User: The target is a type II toxin-antitoxin system RelE/ParE family toxin from Bacteria candidate phyla, possibly one domain of it.

Target sequence: MMKVSADKRIEQFLGKLPKEDKARVNRTVQFFKDKGFLLDERYLKKLTKSIWELRPGRVRLLFGVVNDEAVVVNGFIKKTQKTPKKEIDLALNRIKKYL

Starting nanobody, numbered sequentially like the target: QVQLQESGGGLEQPGGSLRLSCATSGVAGPFRLVGWYRQAPGKQRELVATFDHGLPPDYADFVEGRFTISRDNAKNTVYLQMNGLRPEDTAVYYCHASFMNFDGFKFYEYWGQGTQVTVSS

Modelled complex:
């Protein structure tokens, strides 16, 4: 079973989500914990060599893997089909704290 | 403390029906995801159905419309109505609940003890 944790800024982001977005996050995180990287591409996408994206509904959670743990370091509401480069870059910068 | 107790398993003929029940208690906050998993001998535990507050149920592909998950909030009970039973549905069925506390990004999981469903061949 996959371990998942989050940067403190992600806790604040998630805490402010509407109820239905929170439910989709919980469900998608459970699916990821159950299946790990075998999870369907509707829910999980690799963005770079080191950054992955969970896709709970309209919410996007970017994470990197550190010591076999998925650490979520960026979160945002989807506005375009492609993940903006600025969000990927923010995740890459933040994950350095955990390396 | 969260506790889950399954009931309603048993022996059935192919094409028969069973209704599984999961009584829930000790919830520190609202359950967000409740579901059923099953494990046949020699196989990995697999998801059957999930139900979350405010979202439609989600079912594994092998269910093929035969099972229905539902909840009675007044009784704190989750059900799995199983119709069109097949021998390959033979397994121990587990109730599962999970809750995520976003204030600490903590994930809690709870499992029942399981109830045996056997479908004769």
């Amino acid at each position: 079973m996959m371990k998942v944790s989050a940067d403190k800024r992600i806790e604040q982001f998630l805490g402010k989500l509407p109820k239905e977005d929170k439910a989709r996050v919980n469900r998608t995180v459970q699916f990821f914990k159950d299946k790990g990287f075998l999870l369907d591409e509707r829910y999980l996408k690799k963005l770079t060599k080191s950054i992955w994206e969970l896709r709970p509904g309209r919410v996007r959670l970017l994470f990197g893997v550190v010591n076999d743990e998925a650490v979520v370091v960026n979160g945002f509401i989807k506005k375009t089909q492609k993940t903006p480069k600025k969000e990927i870059d923010l995740a890459l910068n933040r994950i350095k704290k955990y390396l | 403390q969260v506790q889950l107790q399954e009931s309603g398993g048993g022996l059935e003929q192919p094409g028969g029906s069973l209704r599984l029940s999961c009584a829930t208690s000790g919830v520190a906050g609202p359950f967000r995801l409740v579901g059923w998993y099953r494990q046949a001998p020699g196989k990995q535990r697999e998801l059957v159905a999930t139900f979350d507050h405010g979202l439609p149920p989600d079912y594994a592909d092998f269910v093929e419309g035969r099972f229905t998950i539902s909840r009675d909030n007044a009784k704190n009970t989750v059900y799995l109505q199983m119709n069109g039973l097949r021998p390959e549905d033979t397994a121990v069925y587990y109730c599962h609940a999970s809750f995520m506390n976003f204030d600490g990004f903590k994930f809690y999981e709870y499992w029942g003890q399981g109830t045996q469903v056997t479908v004769s061949s």

Model: Every structure here, and every gain, loss or neutral effect, is a computed estimate rather than a measurement.

User: What happens on mutating the binder's aspartate 52 to tyrosine?

Model: The variant ranks better and becomes the best design so far. In CDR2, Asp52 only grazes the target's Ala23 and Arg27, whereas Tyr52 rests against Ala23 and Asn26. The ring probably covers helical surface that the short carboxylate leaves open. Elsewhere, the binder's Thr50 and Asp58 gain contact with the target's Phe31, while its His53 lets go of Lys19 and its Glu109 leaves Met1.

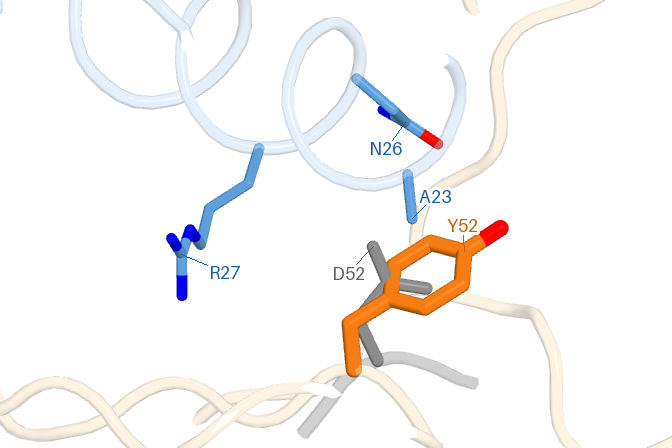
Aspartate 52 to tyrosine beside the target's Ala23, Asn26 and Arg27, with the old side chain gray, the new one orange and target residues blue. Each close-up shows one of several predicted models, with close polar atoms joined by dashes; the text follows the consensus of the predictions, so the two can differ.

User: With Tyr52 in place, what about serine 98 to leucine?

Model: Predicted affinity falls sharply. Ser98, in CDR3, hydrogen bonds to the target's Gln30, and with leucine the binder has no reliable modelled placement. Leucine lacks the hydroxyl and takes more room, so a lost bond or crowding could be responsible. Serine stays.

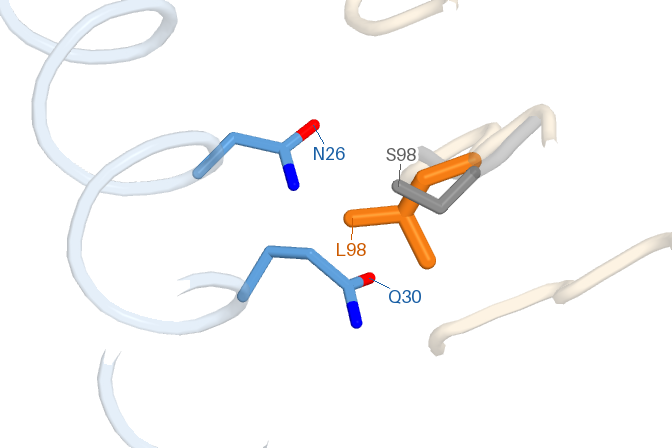
Serine 98 to leucine near the target's Asn26 and Gln30, with the variant overlaid on the earlier pose.

User: How does phenylalanine 107 to glutamine fare?

Model: It ranks worse, so phenylalanine is kept. This CDR3 ring lies against the target's Val29, Gln30 and Lys33, where it can cover both the valine and the hydrocarbon parts of the longer side chains. The variant's binding position is uncertain, but a flexible, polar glutamine is plausibly a poor substitute for that broad nonpolar face.

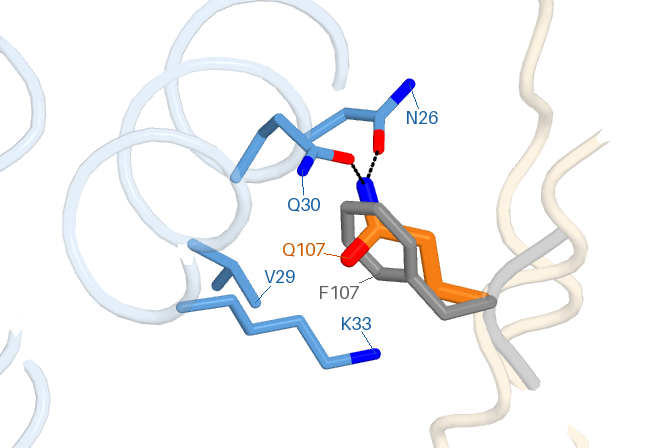
Phenylalanine 107 to glutamine beside the target's Asn26, Val29, Gln30 and Lys33.

User: And serine 98 to lysine?

Model: That variant ranks far worse and is dropped. No dependable pose emerges to show what replaces serine's hydrogen bond to the target's Gln30. Lysine can donate hydrogen bonds, but it is long and charged. Taken with the leucine result, this suggests that the position has room only for something small.

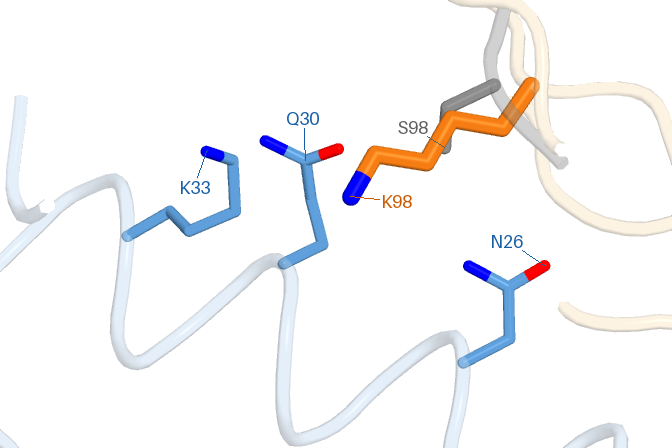
Serine 98 to lysine near the target's Asn26, Gln30 and Lys33, superimposed on the earlier pose.

User: What does leucine 33 to tyrosine do in CDR1?

Model: It lowers predicted affinity, and leucine remains. Leu33 sits against the target's Arg27 and Gln30. The tyrosine variant cannot be placed with confidence, so I can only infer that a large, rigid ring fits less easily between these helix side chains.

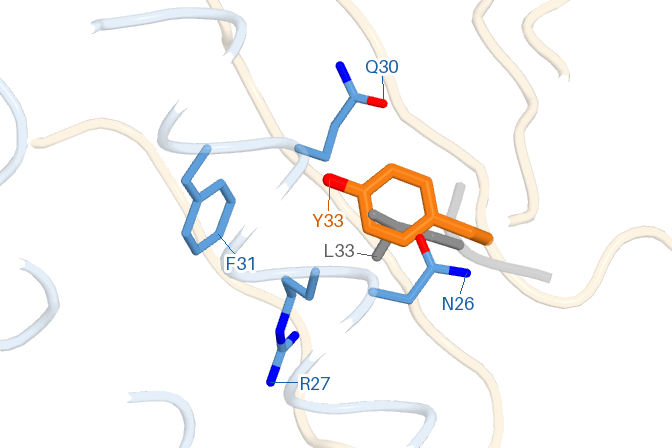
Leucine 33 to tyrosine with the target's Asn26, Arg27, Gln30 and Phe31.

User: How about methionine 100 to leucine?

Model: Predicted affinity rises substantially, making this the best design so far. Met100, in CDR3, touches the target's Asn26 and Val29. Leu100 instead nestles against Val25 and Asn26 and adds a backbone hydrogen bond to Asn26. The compact, branched side chain may seat the loop more snugly on the helix. This appears to outweigh the lost contact between the binder's Thr50 and the target's Phe31.

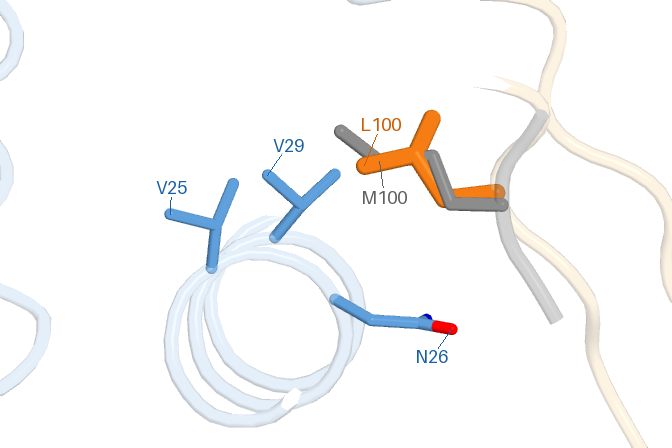
Methionine 100 to leucine beside the target's Val25, Asn26 and Val29.

User: On the design carrying Tyr52 and Leu100, what comes of leucine 33 to methionine?

Model: It ranks worse and is not kept. Methionine meets the same target residues as leucine, Arg27 and Gln30, and the binder's Leu100 even gains contact with the target's Val29. The contacts therefore don't explain the decline. Since tyrosine also ranks lower, leucine's particular shape may be what suits this spot.

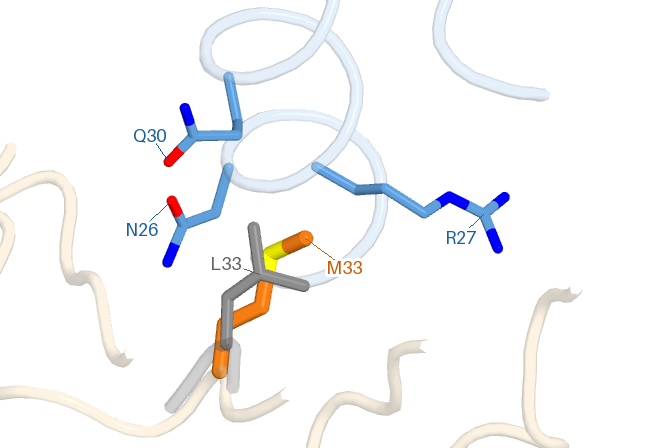
Leucine 33 to methionine near the target's Asn26, Arg27 and Gln30.

User: What is the effect of glutamate 109 to leucine?

Model: A large fall in predicted affinity, so glutamate stays. In the best design so far, this CDR3 residue hydrogen bonds to the target's Gln30. Leucine touches Gln30 but cannot supply that bond. The binder's Leu33 also loses Gln30, and its framework Tyr37 loses both its hydrogen bond and its packing with the target's Asp34. New contacts from the binder's Arg45, Leu55 and Ser98 to the target's Lys35, Lys19 and Asn26, respectively, apparently do not compensate.

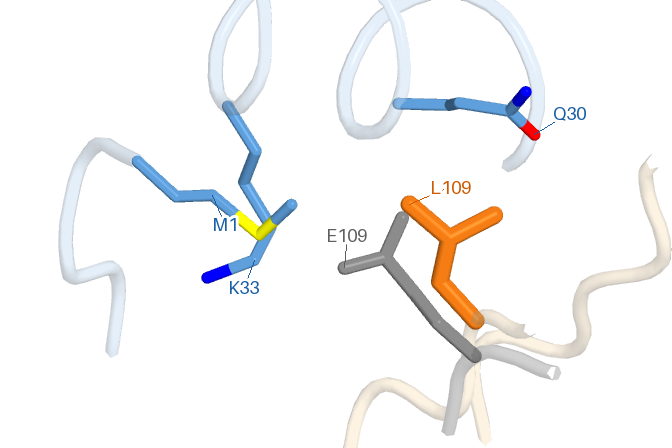
Glutamate 109 to leucine with the target's Met1, Gln30 and Lys33.

User: Where does phenylalanine 102 to serine land?

Model: It ranks far worse than the best design so far, which stands. Phe102, in CDR3, fits against the target's Leu14, Lys22 and Val25, a largely nonpolar site if the lysine's hydrocarbon stem is included. The serine variant has no trustworthy pose. A small hydroxyl side chain would presumably leave most of that site uncovered.

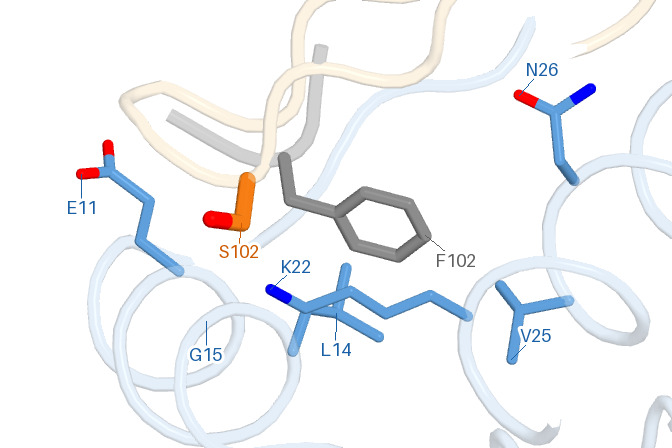
Phenylalanine 102 to serine among the target's Glu11, Leu14, Gly15, Lys22, Val25 and Asn26.

User: And leucine 55 to threonine, in CDR2?

Model: Predicted affinity falls steeply, and the mutation is discarded. Leu55 lies along the target's Glu20, Ala23 and Arg24. The variant adopts a different pose, in which Thr55 merely brushes the target's Gln12 and Lys16. Leucine's longer nonpolar side chain may help hold CDR2 on its part of the helix.

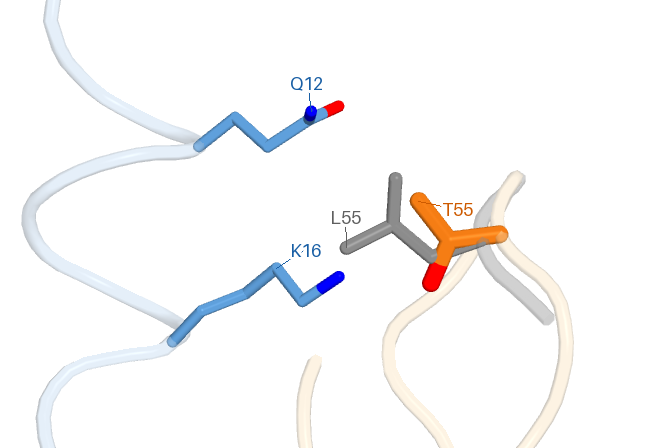
Leucine 55 to threonine near the target's Gln12 and Lys16, with the old binder overlaid on the new pose.

User: What about phenylalanine 105 to valine?

Model: This ranks far worse, so the ring stays. From CDR3, Phe105 spans the target's strand residues Val4, Ser5 and Ala6 and its helical Leu14. Valine keeps Ala6 and Leu14 and touches Glu11, but misses Val4 and Ser5. The binder's Phe102 also loses the target's Val25, although Pro56 gains a backbone hydrogen bond to the target's Arg27. Being nonpolar seems insufficient here without the size to bridge strand and helix.

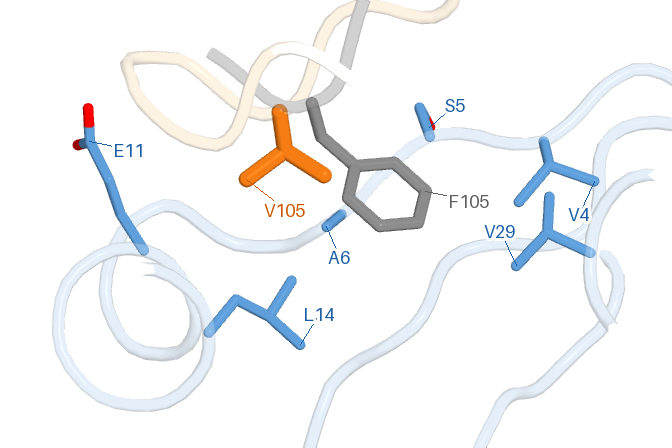
Phenylalanine 105 to valine beside the target's Val4, Ser5, Ala6, Glu11, Leu14 and Val29.

User: How does leucine 55 to aspartate compare?

Model: It ranks far worse and is set aside. The pose shifts, and leucine's contacts with the target's Glu20, Ala23 and Arg24 give way to a faint touch on Gln12. The binder's Tyr37, Leu47 and Tyr52 also stop resting on the target's Asp34, Phe31 and Asn26, respectively. Both threonine and aspartate are shorter and more polar than leucine, so lost nonpolar packing is a likelier shared cause than charge.

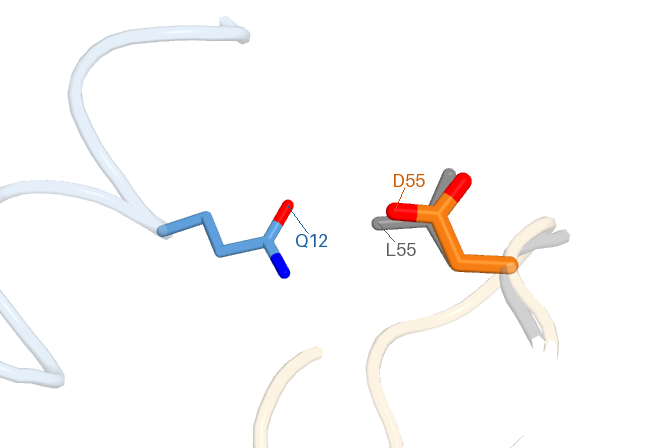
Leucine 55 to aspartate near the target's Gln12, with the old binder superimposed on the new pose.

User: What follows from phenylalanine 102 to glycine?

Model: Predicted affinity falls a long way, and Phe102 is retained. Glycine offers no side chain to the target's Leu14, Lys22 and Val25, and the prediction settles on no convincing pose. It may loosen the loop too, but the similar result with serine points to the missing ring as the main cost.

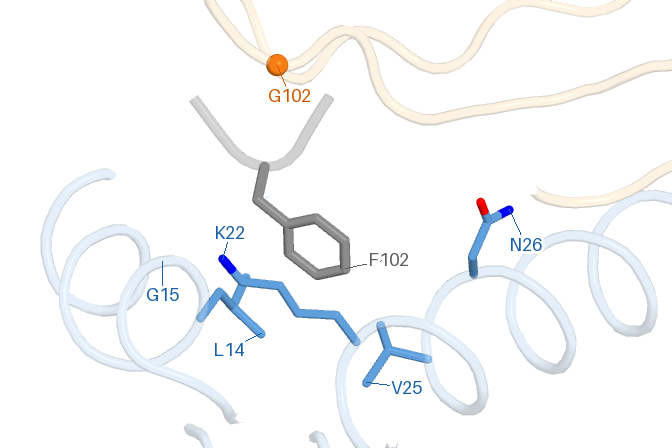
Phenylalanine 102 to glycine near the target's Leu14, Gly15, Lys22, Val25 and Asn26, overlaid on the earlier pose.

User: And proline 56 to serine?

Model: The variant ranks better and takes over as the best design so far. At this CDR2 position, proline and serine each make only marginal contact with the target's Arg27, so the contacts offer no explanation. Releasing proline's backbone constraint might let the loop settle more comfortably, but that is conjecture.

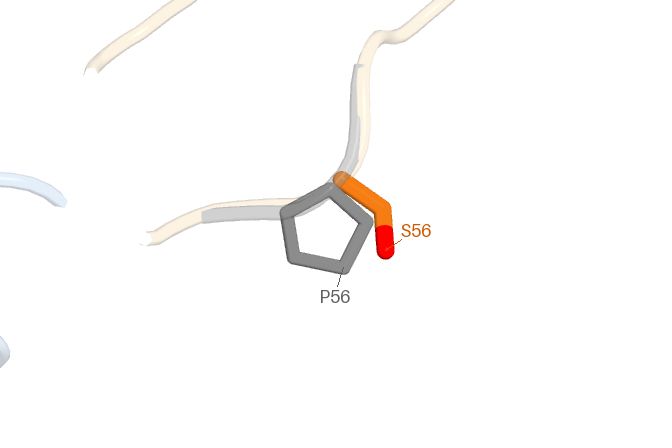
Proline 56 to serine, with no target residue close enough to be drawn.

User: With Ser56 added to Tyr52 and Leu100, what does phenylalanine 105 to arginine do?

Model: It lowers predicted affinity greatly and is not adopted. Phe105 here contacts the target's Ser5, Ala6 and Leu14, while the arginine variant has no well-defined placement. Arginine has length, but brings a charge to a mostly nonpolar patch. Together with valine, it suggests that the site needs both bulk and hydrophobic character.

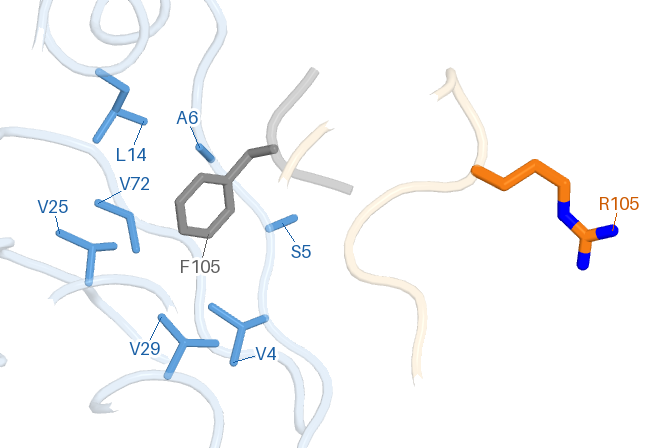
Phenylalanine 105 to arginine near the target's Val4, Ser5, Ala6, Leu14, Val25, Val29 and Val72, superimposed on the earlier pose.

User: How about phenylalanine 102 to tyrosine?

Model: It ranks worse, though by less than serine or glycine. Tyrosine keeps the target's Leu14 and Lys22 and hydrogen bonds to the Lys22 backbone, but both it and the binder's Leu100 lose Val25. The binder's Ser56 and Gly104 gain backbone hydrogen bonds to the target's Arg27 and Glu11, respectively. The ring seems to preserve much of the fit, yet the extra bonds apparently do not repay the lost nonpolar contact. Phenylalanine stays.

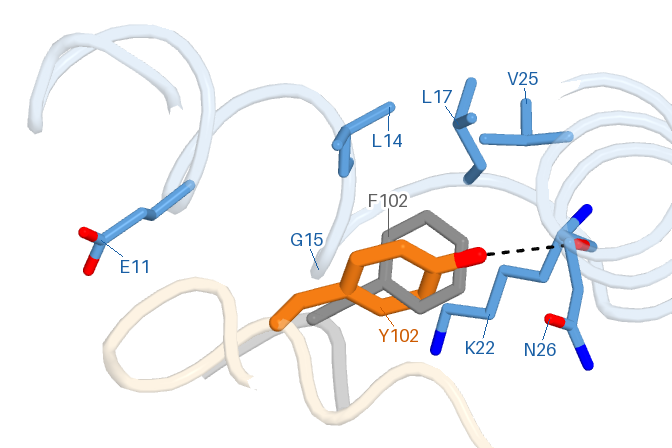
Phenylalanine 102 to tyrosine among the target's Glu11, Leu14, Gly15, Leu17, Lys22, Val25 and Asn26.

User: What happens with glutamate 109 to aspartate?

Model: Predicted affinity falls heavily, so Glu109 remains. Glutamate hydrogen bonds to the target's Gln30, despite lying near the like-charged Asp34. The shorter aspartate forms a salt bridge with the target's Lys33 instead. Meanwhile the binder's Ser98 loses its bond to Gln30, and Leu100 loses both its Val25 contact and its backbone bond to Asn26. As with leucine, the likely lesson is that a side chain able to reach and bond to Gln30 supports neighbouring contacts too.

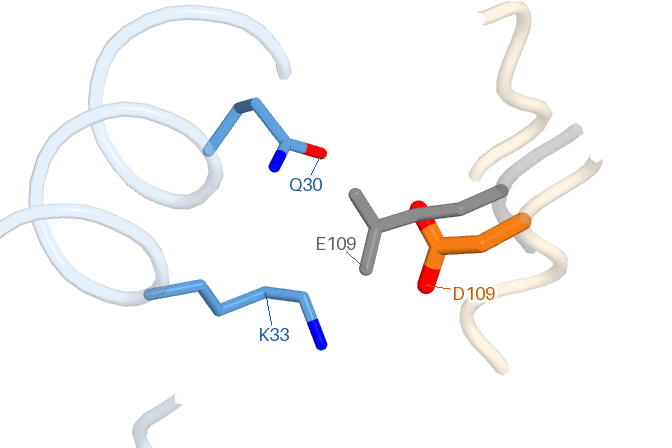
Glutamate 109 to aspartate beside the target's Gln30 and Lys33.

User: What does serine 98 to leucine do now that Leu100 and Ser56 are present?

Model: It again ranks far worse, leaving the best design so far unchanged. The hydroxyl that bonds to the target's Gln30 is gone, and the pose is once more unresolved. The preference for serine thus seems to hold with or without those other mutations.

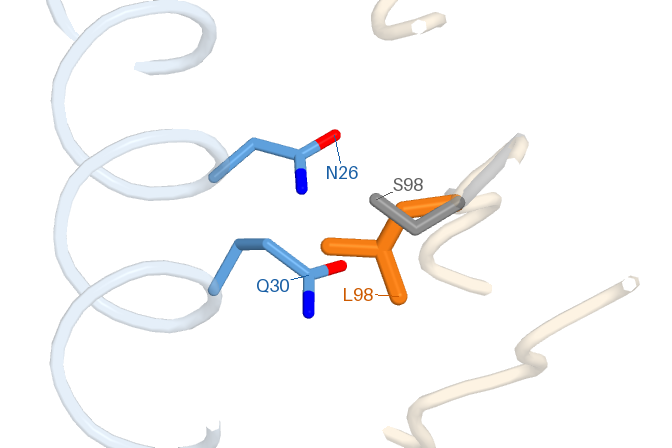
Serine 98 to leucine near the target's Asn26 and Gln30, laid over the earlier design's pose.

User: And aspartate 58 to glutamate?

Model: Predicted affinity is essentially unchanged, and aspartate is kept. This CDR2 residue forms a salt bridge with the target's Arg27 and touches Phe31. Glutamate preserves the bridge but leans on Arg27 in place of Phe31, while the binder's Leu100 trades the target's Val25 for Val29. Either length seems acceptable when the charge pairing survives.

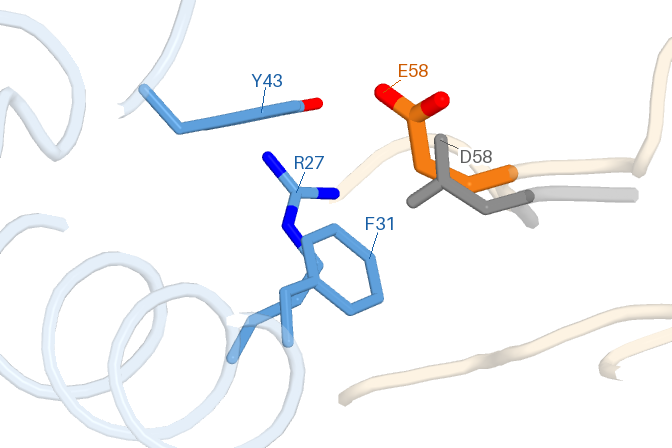
Aspartate 58 to glutamate with the target's Arg27, Phe31 and Tyr43.

User: Which design is best overall?

Model: The one combining aspartate 52 to tyrosine, methionine 100 to leucine and proline 56 to serine. It ranks far better than the starting nanobody, and its predicted interface carries moderate confidence.

Final sequence: QVQLQESGGGLEQPGGSLRLSCATSGVAGPFRLVGWYRQAPGKQRELVATFYHGLSPDYADFVEGRFTISRDNAKNTVYLQMNGLRPEDTAVYYCHASFLNFDGFKFYEYWGQGTQVTVSS

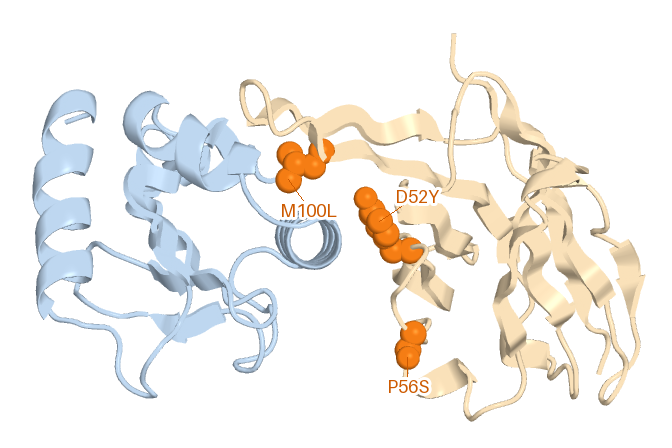
The whole final complex, with the target pale blue, the binder pale orange and side chains that differ from the start as orange spheres.

User: What does this target want from a binder?

Model: The predictions favor close nonpolar coverage of the target's helical face and adjoining strand. In CDR3, that means phenylalanine at 102 against Leu14, Lys22 and Val25, at 105 between the strand and Leu14, and at 107 over Val29, Gln30 and Lys33, with leucine at 100 on Val25 and Asn26. In the other loops, they favor Leu33 against Arg27 and Gln30, Tyr52 on Ala23 and Asn26, and Leu55 on Ala23 and Arg24.

The modelled polar contacts center on the target's Gln30, which bonds to the binder's His96, Ser98 and Glu109. Position 98 appears to need a small hydrogen-bonding side chain, and 109 glutamate's reach. Either acidic residue at 58 pairs with the target's Arg27, and serine is preferred to proline at 56 for unclear reasons. His96 and the framework's Tyr37 and Leu47, which meet the target's Asp34 and Phe31, are untested by mutation.

The predictions argue against shrinking the CDR3 rings or making them polar, placing long or bulky side chains at 98, and putting short polar ones at 55. They also disfavor gaining a hydrogen bond or salt bridge at the expense of the contacts around the target's Val25 and Gln30.